# Substitutions in a Nanobody Against Phosphocarrier Protein HPr

Target, phosphocarrier protein HPr from Archaea: MERTVTVVPEDGLHARPAATFVDAASNFDAEITVEAVDGSRPPVAADSMLGVTGLGVHGGDEVTLTAEGPDAETALDALENVLSTPAGESDAA

Starting nanobody, with residues numbered sequentially from the first: QVQLVESGGGLVQAGGSLRLSCVVSGSISGDYILGWYRQAPGKQRELVAAITKDGRTNYVDSVKGRFTISKDNAKKTVYLQMNSLKPEDTADYFCNLIILTYPPVFVWGQGTQVTVSS

The two are predicted to dock like this:
Amino acid sequence: MERTVTVVPEDGLHARPAATFVDAASNFDAEITVEAVDGSRPPVAADSMLGVTGLGVHGGDEVTLTAEGPDAETALDALENVLSTPAGESDAA
Amino acid sequence: QVQLVESGGGLVQAGGSLRLSCVVSGSISGDYILGWYRQAPGKQRELVAAITKDGRTNYVDSVKGRFTISKDNAKKTVYLQMNSLKPEDTADYFCNLIILTYPPVFVWGQGTQVTVSS
């Protein structure tokens, strides 16, 4: 199952946005990978901070998320939301 | 502040049916995903079914055609209708809520036991 998402956080997949993405990915059982759409780098594990930051993805870039497993669709919904949301929102009450 | 309370578990013979309910207390702003997970003794917790705010559903292959997830927005309740139950469905069933904020918030119920005797 695949989704292509535009990365909205201005810092892209670096620092806090990357940490938020990686942490969210770790909550799911699915095998999840992320790849920059420009194809310059191989897909990396979505729960690997080193892998995710190593993609060099910036705000406005697109990535393709691929998930396999029983919670794949749920995982993609959550990760798409992380990538599409400007950084800095607090926890829900 | 958001809490999940499951009910409807119990003992049932193979081939039987049960309906699980999960009541969501508190307020949710924005998008969310509701789901049912299960955990059998000695196994890892696995997704059974999920339903999005707009009603899109998905299921693990082993329950397709037998289980149905649904929700009642007015009652803030998500249901799992379990038909044609098998002994391998025996597990603790947990309601799960993912609130799609930044970061996402994950909420779990305490679980309800389903035991299917052969």

Every structure and every outcome described here was computed, by modelling the complex and scoring its interface; nothing was measured by experiment.

1. The first candidate carries D31N, in CDR1 of the nanobody. It is predicted to be tolerated, scoring about the same as the starting design, so the running best stays as it was. Neither Asp31 nor Asn31 makes a steady contact with the target in the model. The substitution removes a negative charge, but with no target residue close by, there is little for that change to act on.

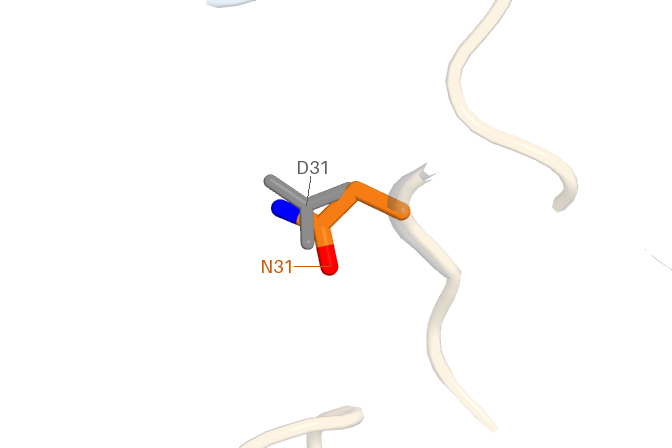
Close-up of D31N, with the old side chain in gray and the new one in orange; target residues would be blue, but none is close enough to be drawn. Throughout, dashed lines are the polar contacts of just the one model drawn; only those that persist from model to model count as bonds in the text.

2. This candidate combines T57P in CDR2 with F106W in CDR3. It is inferior to the running best by the score, and neither substitution is kept. Thr57 has no steady contact with the target, whereas Phe106 packs against the target's Asn27, at a helix, and Phe28, in the loop that follows. The model gives no reliable placement for the new pair, so its contacts cannot be compared. Trp is larger than Phe and may fit less easily, but the two changes came together and neither can be blamed alone.

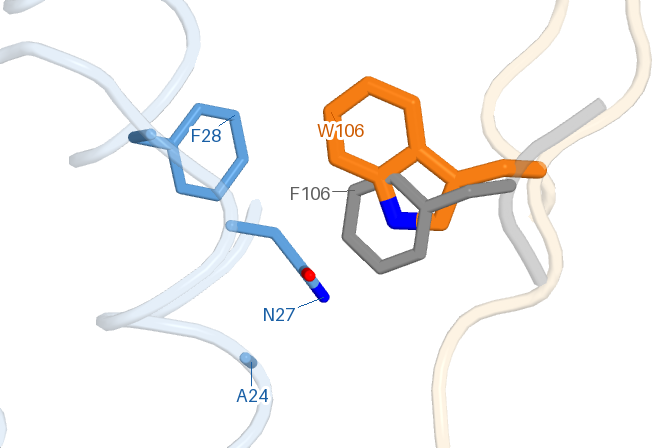
Close-up of F106W beside the target's Ala24, Asn27 and Phe28.

3. Here P104V and F106N, both in CDR3, are made together. The pair is predicted to be strongly advantageous, far ahead of the starting design, and becomes the running best. Pro104 had packed on the target's Ala24 and Val82; Val104 packs on Asp23 and Ala24, and its backbone forms a hydrogen bond to Asp23. Asn106 gives up the contact with Phe28 but gains a hydrogen bond to Asn27, plausibly because a polar side chain suits that polar neighbor better than an aromatic ring does. The whole nanobody also shifts: Ile33 now reaches the target's Ala78, Ala50 reaches Thr74 and Thr52 reaches Asp77, while Leu47 loses Pro70 and Tyr102 loses Thr85 and Ala87. The gain belongs to the pair, not to either substitution separately.

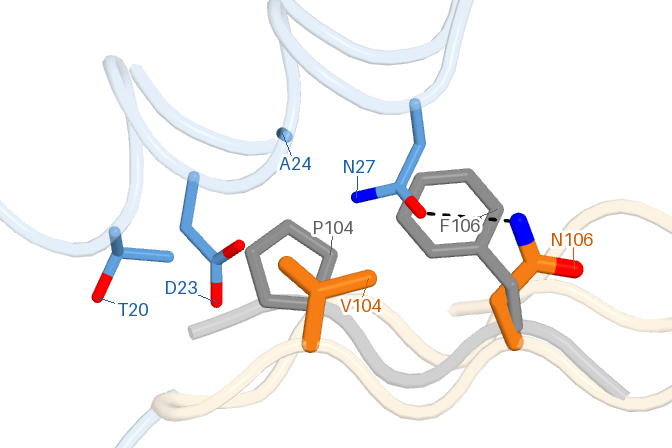
Close-up of P104V + F106N, with the old binder laid onto the new pose, near the target's Thr20, Asp23, Ala24 and Asn27.

4. The next candidate joins R56E in CDR2 to V104L in CDR3. A large predicted loss follows, and the running best is unchanged. Arg56 forms salt bridges with two acidic residues on the target's helices, Asp77 and Glu80, although it also lies near the like-charged Arg3. Val104 holds the contacts with Asp23 and Ala24 described above. The model does not place the new side chains with confidence. Glu56 would bring a negative charge toward negative residues, which probably hurts, but the share due to Leu104 is unknown.

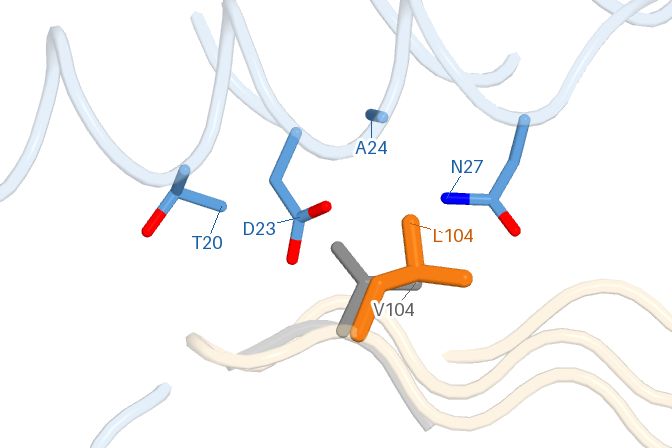
Close-up of V104L beside the target's Thr20, Asp23, Ala24 and Asn27.

5. R56Y is tried alone. It is predicted to bind more weakly than the running best, and Arg56 stays. Arg56 has its salt bridges to the target's Asp77 and Glu80; Tyr56 keeps only a slight contact with Asp77. The likely reason is the loss of positive charge opposite an acidic patch. Moving away from Arg3 removes one unfavorable neighbor, but evidently does not make up for it in the score.

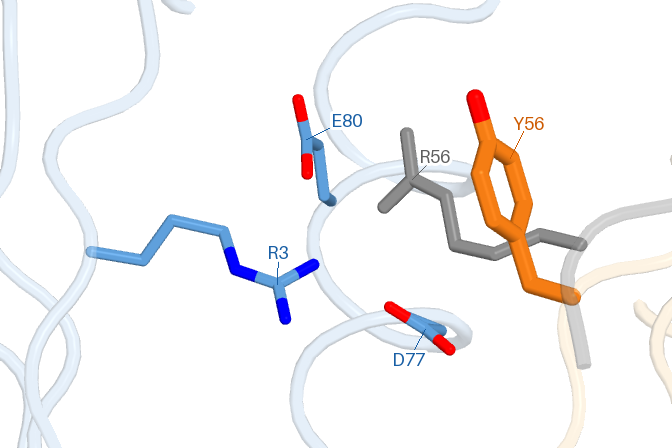
Close-up of R56Y beside the target's Arg3, Asp77 and Glu80.

6. D31N returns, this time with L100V in CDR3. By the model, this candidate is less likely to bind than the running best, and neither change is carried forward. In the shifted pose Asp31 packs on the target's Asn81; Asn31 keeps that contact and adds a hydrogen bond to Thr85. Leu100 packs on the helix residues Ala78, Asn81 and Val82, whereas Val100 touches only Ala78 and Val82. Ile33 gains a contact with Asp77. The shorter Val may fill the space less well, though the pairing leaves the cause uncertain.

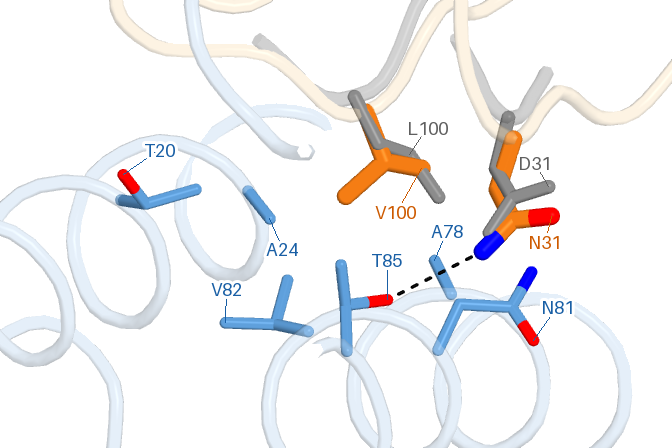
Close-up of L100V + D31N near the target's Thr20, Ala24, Ala78, Asn81, Val82 and Thr85.

7. N58D changes a single CDR2 residue. It is predicted to be severely damaging, and Asn58 is retained. Asn58 packs on the target's Glu73 and makes a hydrogen bond to Asp77, both on the same helix. For Asp58 the model offers no trustworthy placement. The two side chains are similar in size but differ in charge, so repulsion between Asp58 and those two acidic residues is a reasonable inference.

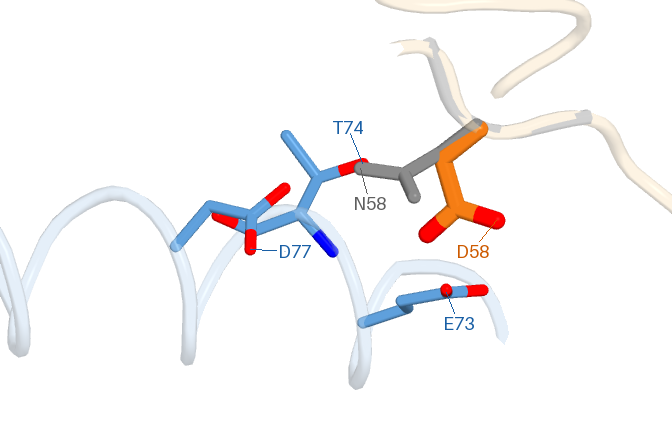
Close-up of N58D, with the variant laid onto the earlier design's pose, near the target's Glu73, Thr74 and Asp77.

8. G30Q in CDR1 is paired with T101G in CDR3. The candidate is superior by the score, a plain improvement, and it replaces the running best. Gly30 had no steady contact with the target; the side chain of Gln30 makes a hydrogen bond to the backbone of Ala92, in a loop. Thr101 only grazed the target's Thr20, Ser90 and Ala92, and Gly101 still grazes the first two. Tyr102 no longer packs on Thr20. The new polar contact from Gln30 may help, but the model does not separate its effect from that of T101G.

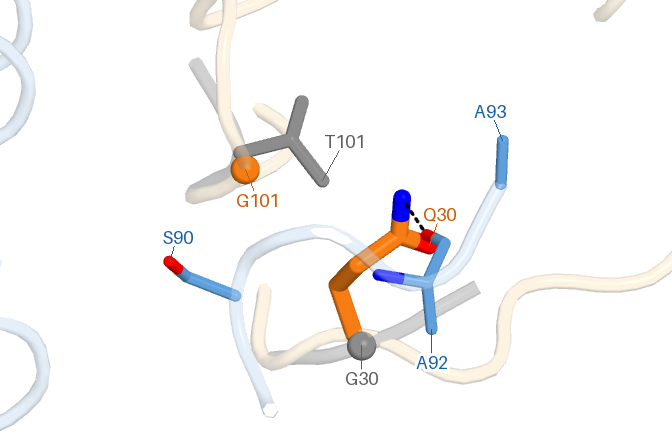
Close-up of T101G + G30Q near the target's Ser90, Ala92 and Ala93.

9. D31N is now made alone on the new running best. This time it is more likely to bind, by the model, and Asn31 is carried forward. Asp31 had only slight contact with the target's Asn81 and Thr85, while Asn31 packs on Asn81 and forms a hydrogen bond to it. A neutral amide appears to suit this polar neighbor better than a charged acid. The same substitution made no difference in the starting design, where residue 31 had no steady contact, so its value depends on the surrounding pose.

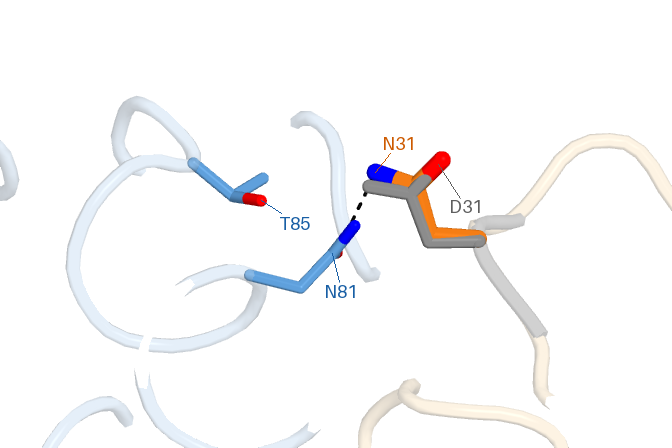
Close-up of D31N beside the target's Asn81 and Thr85.

10. A50M places a longer side chain in CDR2. The predicted loss is large, and Ala50 remains. Ala50 packs on the target's Thr74; Met50 keeps that contact and adds Phe28, but Thr52 elsewhere in CDR2 loses its packing on Asp77. The extra contact alone would suggest a gain, so the contacts explain the result only in part. Met may simply be too large for this position.

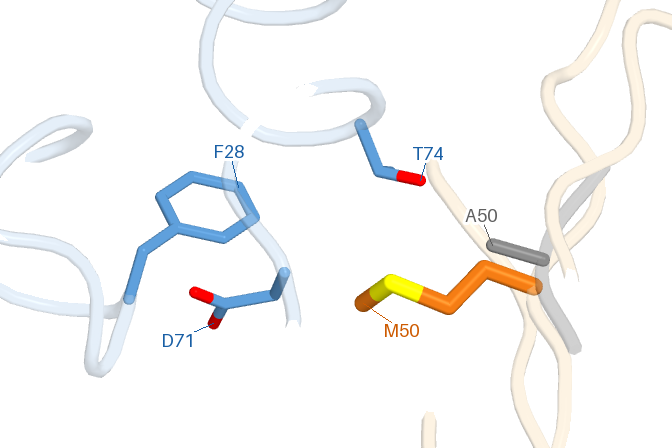
Close-up of A50M near the target's Phe28, Asp71 and Thr74.

11. This candidate combines I33L in CDR1 with Y102R in CDR3. It is predicted to bind much more weakly than the running best, which stands. Leu33 keeps the contact with the target's Ala78 and adds Thr74. Tyr102 packs on Arg16 and Ala19, along a helix; Arg102 still packs on Arg16 but loses Ala19. Two positive charges now lie close together, a likely source of trouble, although the part played by I33L is not isolated.

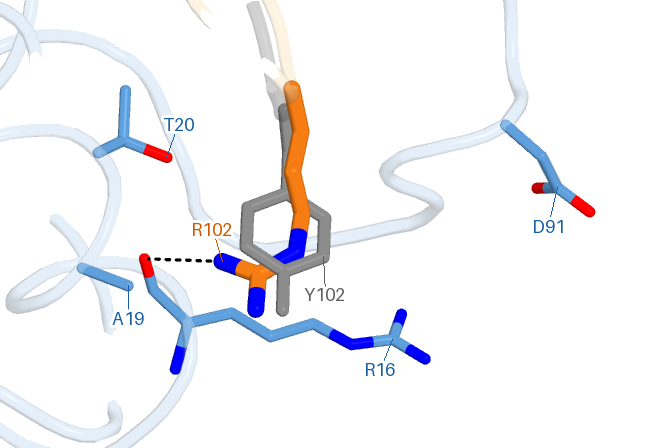
Close-up of Y102R near the target's Arg16, Ala19, Thr20 and Asp91.

12. N106D alters one CDR3 residue. It falls far below the running best by the score, and Asn106 is kept. Asn106 packs on the target's Asn27 and shares a hydrogen bond with it; Asp106 has only a glancing contact there, and the hydrogen bond is gone. The probable reason is the loss of that polar interaction when the neutral amide becomes a charged acid.

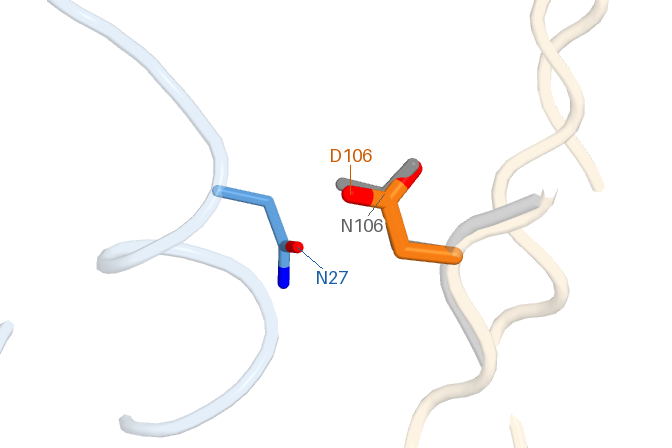
Close-up of N106D beside the target's Asn27.

13. G101L and Y102F change neighboring residues in CDR3. Together they are predicted to be damaging, and the running best does not change. Leu101 packs on the target's Ser90, where Gly101 had only slight contact. Phe102 keeps Arg16 and Ala19, adds Thr20 and forms a backbone-to-backbone hydrogen bond with Ser90, while Ile33 gains Thr74. Every listed change in contact is a gain, so the contacts do not explain the loss, and the pair cannot be untangled.

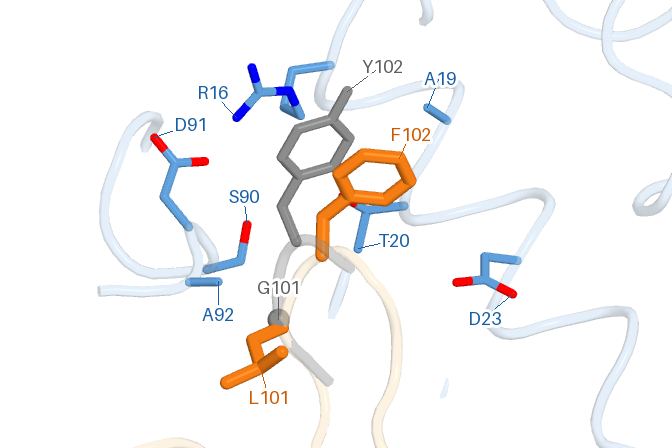
Close-up of Y102F + G101L near the target's Arg16, Ala19, Thr20, Asp23, Ser90, Asp91 and Ala92.

14. L100N puts a polar side chain in the middle of CDR3. The model predicts a large loss, and Leu100 stays. Leu100 packs on the target's Ala78, Asn81 and Val82. Asn100 keeps Asn81 and gains hydrogen bonds to its backbone and to Thr85, but no longer packs on Ala78 or Val82; Ile33 also picks up Asp77. It seems that new polar contacts do not repay the lost hydrophobic packing here.

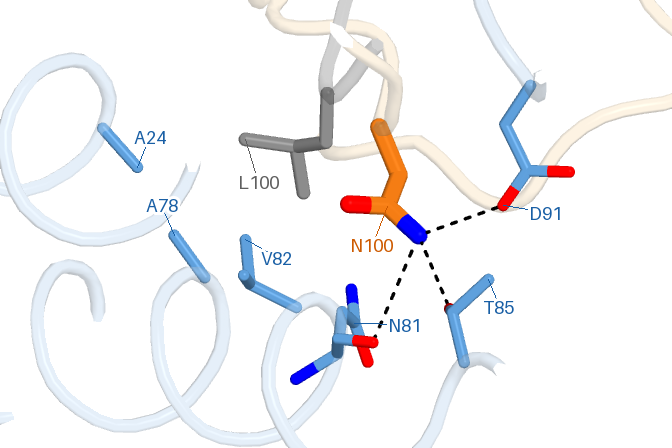
Close-up of L100N near the target's Ala24, Ala78, Asn81, Val82, Thr85 and Asp91.

15. N58L tests a hydrophobic side chain in CDR2. It is much less likely to bind, by the model, so Asn58 is again retained. In the running best, Asn58 packs on the target's Glu73 and makes hydrogen bonds to Thr74 and Asp77. Leu58 has no reliable modelled placement. Its side chain cannot form such hydrogen bonds, which probably matters beside these polar and charged residues.

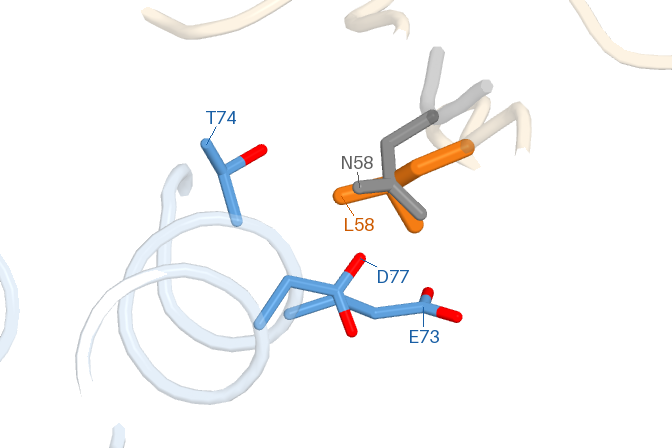
Close-up of N58L near the target's Glu73, Thr74 and Asp77.

16. I33L appears again, now with N106I in CDR3. The pair is far inferior by the score, and neither substitution is adopted. Leu33 packs on the target's Thr74 instead of Ala78. Ile106 still packs on Asn27 but lacks the hydrogen bond that Asn106 makes. Gln30 gains contacts with Ala92, while Asn31 loses its packing on Asn81. The missing hydrogen bond at residue 106 is a plausible cause, but the two substitutions are not separated.

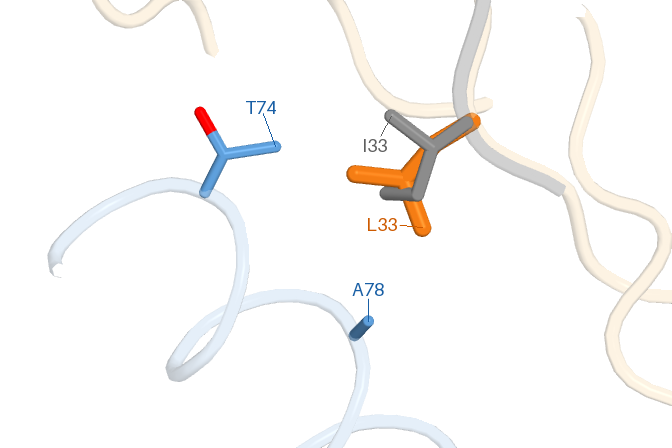
Close-up of I33L beside the target's Thr74 and Ala78.

The overall best is therefore the candidate from paragraph 9, which carries G30Q + D31N + T101G + P104V + F106N and is predicted to be far superior to the starting design.

Final nanobody: QVQLVESGGGLVQAGGSLRLSCVVSGSISQNYILGWYRQAPGKQRELVAAITKDGRTNYVDSVKGRFTISKDNAKKTVYLQMNSLKPEDTADYFCNLIILGYPVVNVWGQGTQVTVSS

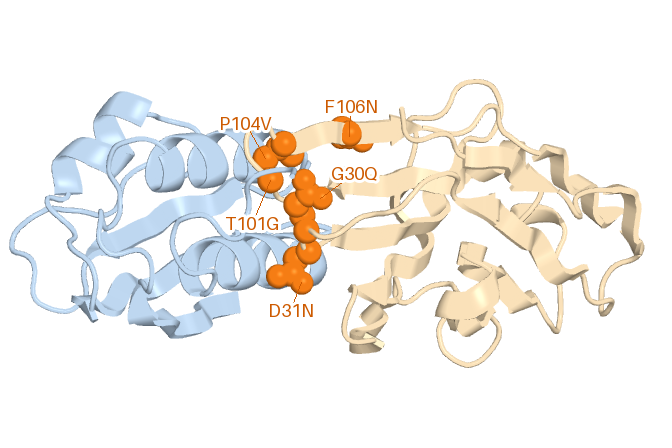
The whole final complex, with the target in pale blue, the binder in pale orange and the side chains that differ from the start as orange spheres.

## What this target wants from a binder

The predictions favor a nanobody that matches the polar and acidic surface of the target's helices while keeping a small hydrophobic contact. At residue 56 they favor Arg, which faces Asp77: Tyr alone is worse, and Glu fails in a pair. At residue 58 they favor Asn, which is polar but uncharged, beside Glu73, Thr74 and Asp77; Asp and Leu each fail badly alone. Asn is also favored at 106, opposite Asn27. Asp alone does far worse there, and Trp and Ile do poorly in pairs, though the gain from F106N came together with P104V.

Leu suits residue 100, against Ala78 and Val82: Asn alone is far worse, and Val is worse in a pair. Residue 50 favors the small Ala over Met. Asn at 31 helps once the pose brings it to Asn81, but not in the starting design.

Other preferences are less certain. Tyr102 was changed only in pairs, to Arg and to Phe, and both pairs lost. Val104 arrived with Asn106, and its replacement by Leu was tested only alongside R56E. Leu33 was tried only in losing pairs, and the separate contributions of Gln30 and Gly101 remain unknown.

What to avoid follows from the same evidence: negative charge near Glu73 and Asp77, probably added positive charge beside Arg16, polar replacements where Leu100 packs, and bulk at residue 50. A new contact is not enough by itself, since several candidates gain contacts and are still predicted to bind more weakly.